# A nanobody against a helical face of a family 2 glycosyl transferase

A histidine stands out among the valines of a largely nonpolar helix on the target, a family 2 glycosyl transferase from Hyphomicrobiales. The binder is a 113-residue nanobody that covers this helix and its surroundings. All structures and binding effects here come from computation, with nothing measured.

Target: MVTFLFFTRNDSAALAHSLVPLVHDAVEGHVSEVVVADSGSTDSTADLADAAGCRMVQLPETSLRDVVAGARADWIVVLEPGARLAEGWHNAVMDHVMRPESAAACFRPARKGGWFARIFRSVAARRGPLARGLVIARAQALANLSANARSGEDLIRGLALKVLDAEIEPAPKD

Starting nanobody: QVQLQESGGGLVQAGGSLRLSCAASGNVRAVVITGWYRQAPGKEREFVAAISSEGITDYADSVKGRFTISRDNAKNTVYLQMNSLKPEDTAVYYCASGFGSYWGQGTQVTVSS

Numbering is sequential along each chain and follows no antibody scheme. At the start, the nanobody's framework residues Y37 and F47 lie against that histidine, target H24, while its F99 in CDR3 reaches target V23, A26, V34 and A52 to C54. Each mutant is compared with the parent, the best design up to that point.

## CDR2 and CDR1 along the helices

I56Y, in CDR2, ranks far lower than the starting design. The isoleucine lies across target A16, H17 and V20, whereas the tyrosine leaves V20 and reaches toward A13. The large ring probably fits poorly against this helix, and a new salt bridge from binder R29 to target D47 does not compensate.

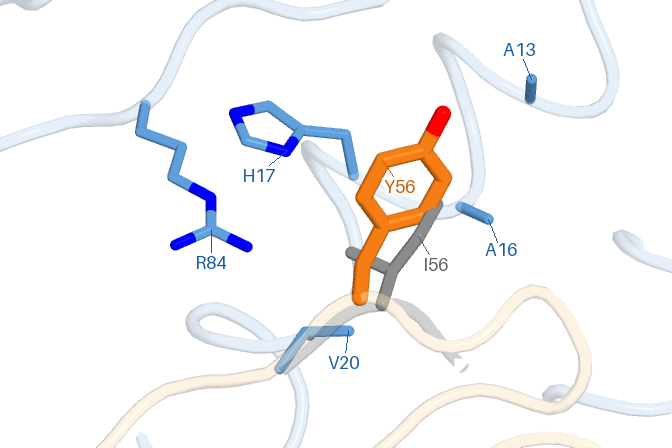
I56Y beside target A13, A16, H17, V20 and R84, with the old side chain gray, the new one orange and the target's residues blue. Each close-up shows one of several predicted models, with close polar atoms joined by dashes; a bond that most other predictions lack is treated as absent in the text.

V32F, in CDR1, also ranks far lower. The valine nestles against target L48, A51 and A52, but with phenylalanine the complex cannot be modelled reliably. The likely reading is that this spot has too little room for a ring.

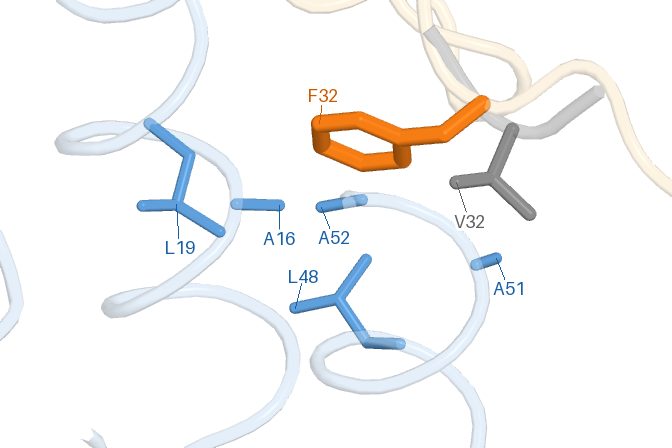
V32F with target A16, L19, L48, A51 and A52.

A30L ranks higher and becomes the parent. This CDR1 alanine only grazes target A51, while leucine is long enough to rest on it. Covering that methyl group plausibly helps, even though the salt bridge between binder D58 and target R84 is lost.

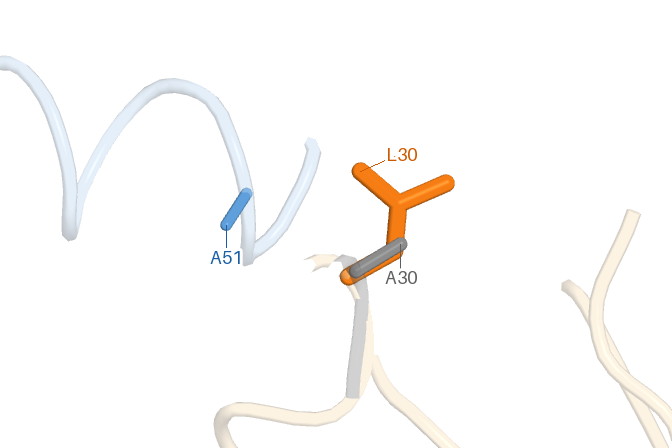
A30L next to target A51.

## CDR3 and the nonpolar centre

With G100K in CDR3, the design ranks higher again, and the swap is kept. The glycine hardly reaches target V27; the lysine lies against target G53, with no salt bridge. Next door, binder F99 adds contacts with target L19 and L22 and a backbone-to-backbone hydrogen bond with A52, while binder D58 leaves target P21. The benefit may come from a better-seated loop more than from the charge.

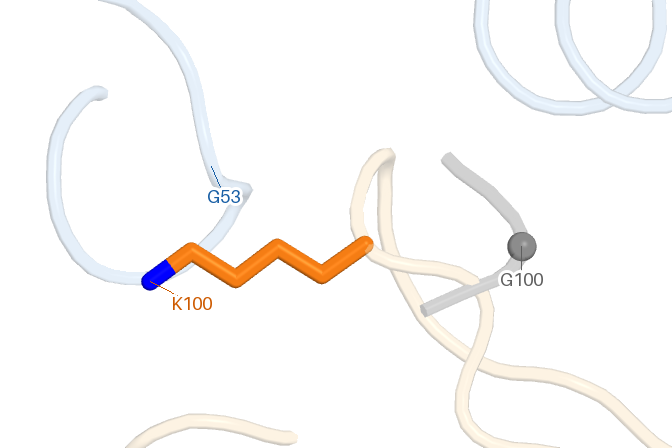
G100K near target G53, with the old binder laid onto the new pose.

I33L, in CDR1, ranks far lower. Isoleucine covers target L19, V20 and V23, and leucine trades L19 for A52. Binder L30 also leaves target A51, and binder D58 loses a hydrogen bond to target H24, although R29 and E54 pick up contacts. The two side chains are the same size, so the position of the branch seems to matter.

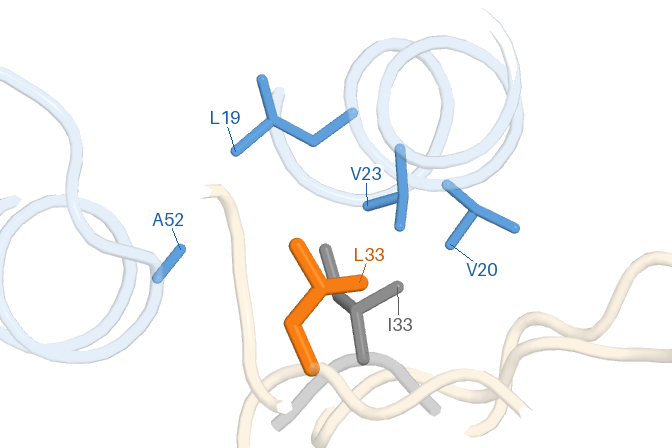
I33L among target L19, V20, V23 and A52.

G98A, in CDR3, ranks far below the parent. The glycine makes only faint contact with target V23 and A52, yet one added methyl leaves no dependable model of the complex. Either space is very tight here, or the loop needs a backbone shape that glycine adopts most easily.

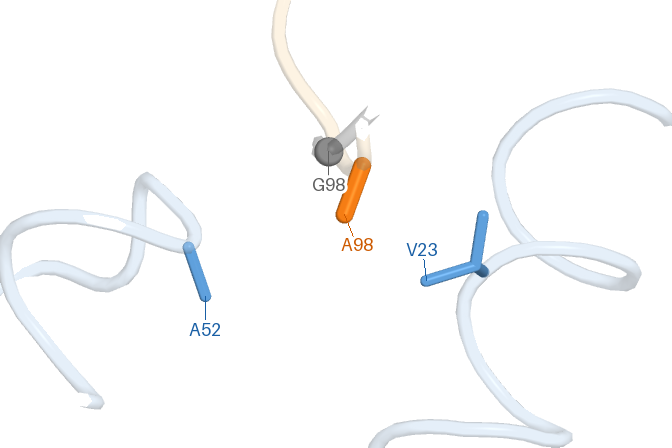
G98A near target V23 and A52.

## The rim of the interface

L30W ranks lower. Tryptophan rests on target A51 just as leucine does, so the extra bulk finds no new partner. The contacts do not explain the drop.

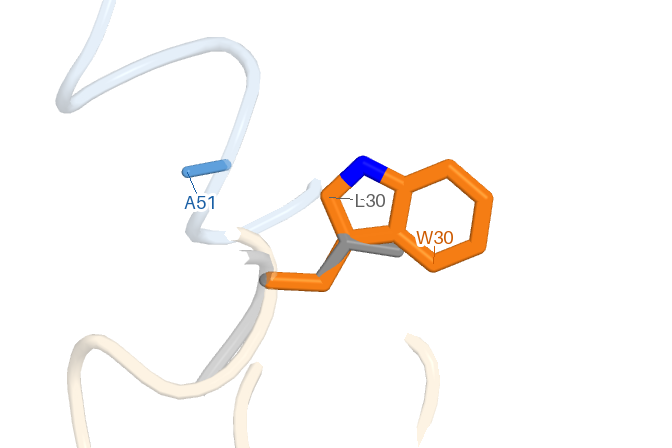
L30W next to target A51.

E54Y, in CDR2, ranks lower too. The glutamate just brushes target S12, whereas tyrosine hydrogen-bonds to S12 and S44 and lies over S12, A13 and A16. However, binder Y37 and D58 both lose their hold on target H24. The local gain may come at the cost of the fit elsewhere.

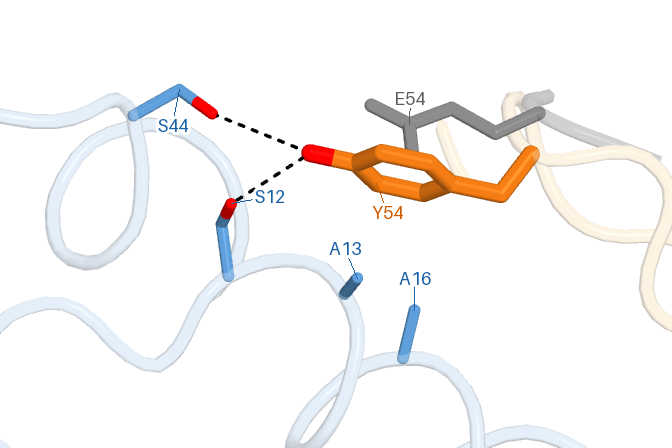
E54Y with target S12, A13, A16 and S44.

V28T leaves the ranking essentially unchanged, and the parent stays. Neither residue at this CDR1 position keeps a steady contact with the target, which probably explains why exchanging a methyl for a hydroxyl matters so little.

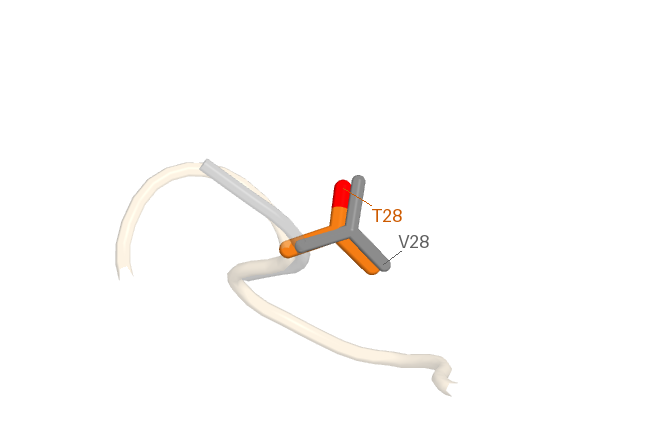
V28T, with no target residue close enough to be drawn.

S101L, in CDR3, ranks about level with the parent and is not kept. Leucine settles on target V27, which the serine scarcely reaches. Binder Y37 and W103 already meet that valine, so further cover may add little.

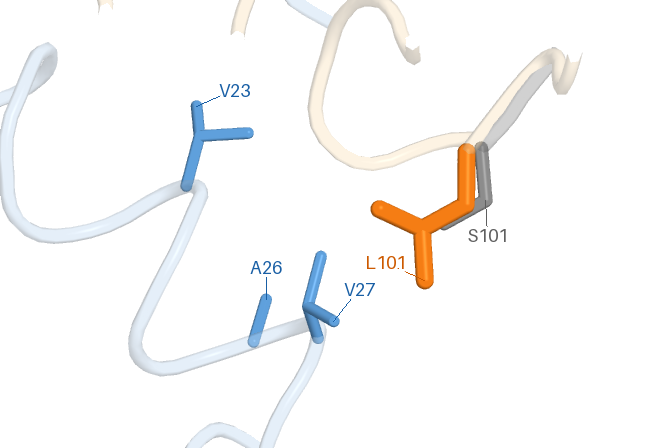
S101L near target V23, A26 and V27.

## CDR2 and the polar end of the site

E54Y+I56S ranks higher and becomes the parent. Y54 replaces the glutamate's faint contact with a hydrogen bond to target S12 and a ring lying over S12, A13, A16 and L48. S56 gives up isoleucine's contacts with target A16 and V20, stays against H17, and hydrogen-bonds to both H17 and R84.

E54Y alone ranks lower on the same parent, so the serine makes the difference when tyrosine is present. It may leave the ring room to settle while supplying a hydroxyl for two polar partners. I56S is not tested alone, so its independent value is unknown.

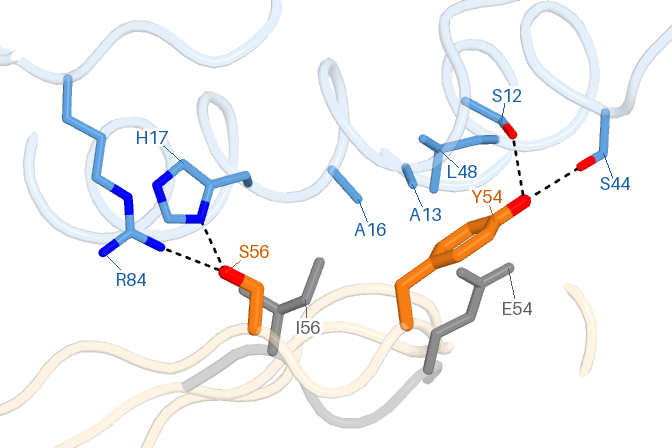
E54Y+I56S with target S12, A13, A16, H17, S44, L48 and R84.

S56R+T57I ranks far lower. In the parent, S56 hydrogen-bonds to target H17 and R84, and the backbone of T57 also bonds to R84; the mutant has no trustworthy modelled arrangement. A long, positive arginine could crowd the site and repel R84, but the effects of the two swaps cannot be separated.

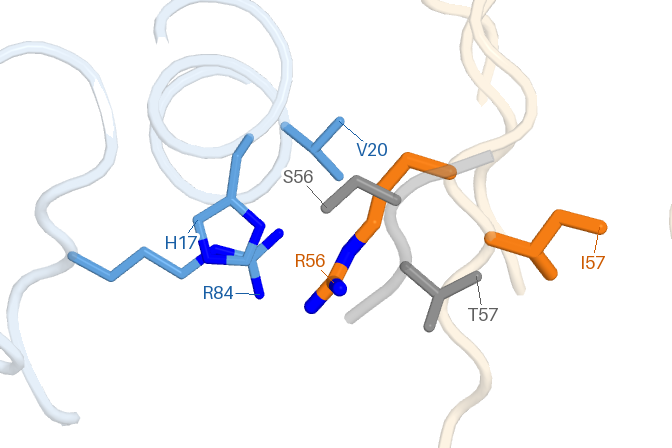
S56R+T57I near target H17, V20 and R84.

## Nonpolar contacts across the three loops

I33L, now on the parent carrying Y54 and S56, ranks lower. This time leucine keeps target L19, V20 and V23 and adds A52. Yet binder Y37 and D58 lose target H24 and binder F99 loses target A26, while D58 regains target P21. Losing L19 therefore cannot be the whole explanation for leucine's poor showing. In both backgrounds it appears to disturb contacts elsewhere, including the bond from D58 to H24.

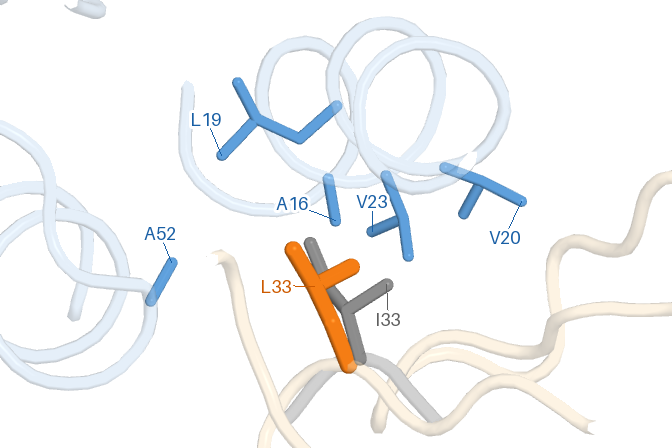
I33L with target A16, L19, V20, V23 and A52.

Y54F makes no real difference to the ranking, so tyrosine stays. Phenylalanine covers the same target residues, S12, A13, A16 and L48, without the hydrogen bond to S12. This suggests that the ring contributes more than the hydroxyl.

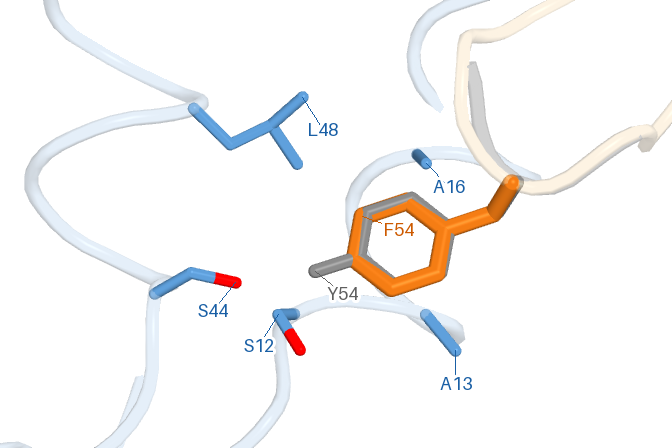
Y54F with target S12, A13, A16, S44 and L48.

L30W ranks about the same as this parent and is not carried forward. Tryptophan again takes over leucine's contact with target A51, and the salt bridge from binder R29 to target D50 disappears. The cost of the larger residue seems to depend on the background, but in neither case does it offer an advantage.

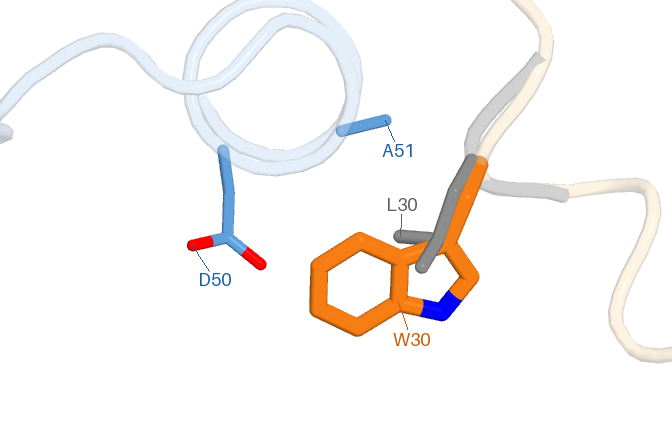
L30W near target D50 and A51.

G98I ranks far lower. Isoleucine presses on target V23 and V27, where glycine only skims V23 and A52. Meanwhile binder L30 loses target A51, I33 loses V20, and Y37 loses H24. Together with the alanine result, this suggests that a side chain here keeps the nanobody from sitting properly.

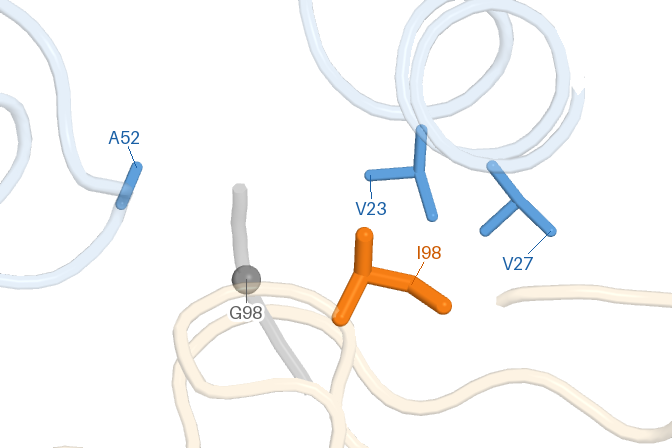
G98I with target V23, V27 and A52.

## What this target wants from a binder

The best design overall carries A30L+E54Y+I56S+G100K. It ranks far higher than the start and has a confidently predicted interface, although whether it really binds is unknown.

Final nanobody: QVQLQESGGGLVQAGGSLRLSCAASGNVRLVVITGWYRQAPGKEREFVAAISSYGSTDYADSVKGRFTISRDNAKNTVYLQMNSLKPEDTAVYYCASGFKSYWGQGTQVTVSS

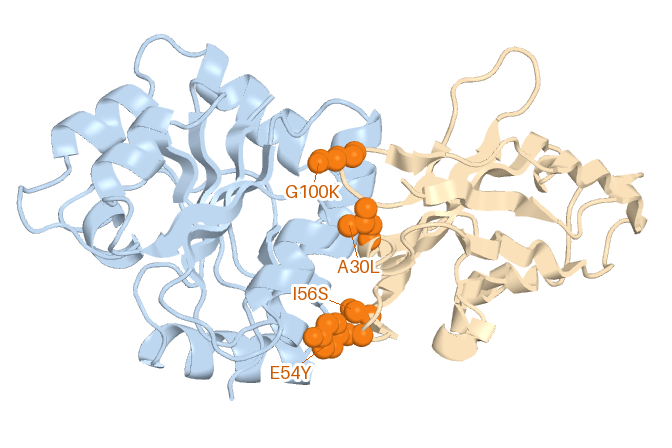
The whole final complex, with the target pale blue, the binder pale orange and the side chains that differ from the start as orange spheres.

The predictions favor a closely fitted nonpolar centre. That means binder V32 against target L48, A51 and A52, I33 over target L19, V20 and V23, and glycine at binder position 98. Binder F99 reaches widely into this centre, though it is never swapped. Lysine is favored over glycine at position 100, perhaps indirectly, since it has no clear target contact in the final model.

At the rim, the predictions favor leucine at binder position 30 to cover target A51. In CDR2 they favor an aromatic ring at 54 together with a small, polar serine at 56 facing target H17 and R84. Binder Y37, F47 and D58 surround target H24, and several lower-ranking mutants lose part of that contact.

The changes to avoid, by these predictions, are a ring at 32, leucine at 33, a side chain at 98, tyrosine at 56, the S56R+T57I pair, and tyrosine at 54 while 56 is still isoleucine. Tryptophan at 30, threonine at 28 and leucine at 101 bring no predicted gain. A new contact is worth judging by what happens to the rest of the interface when it forms.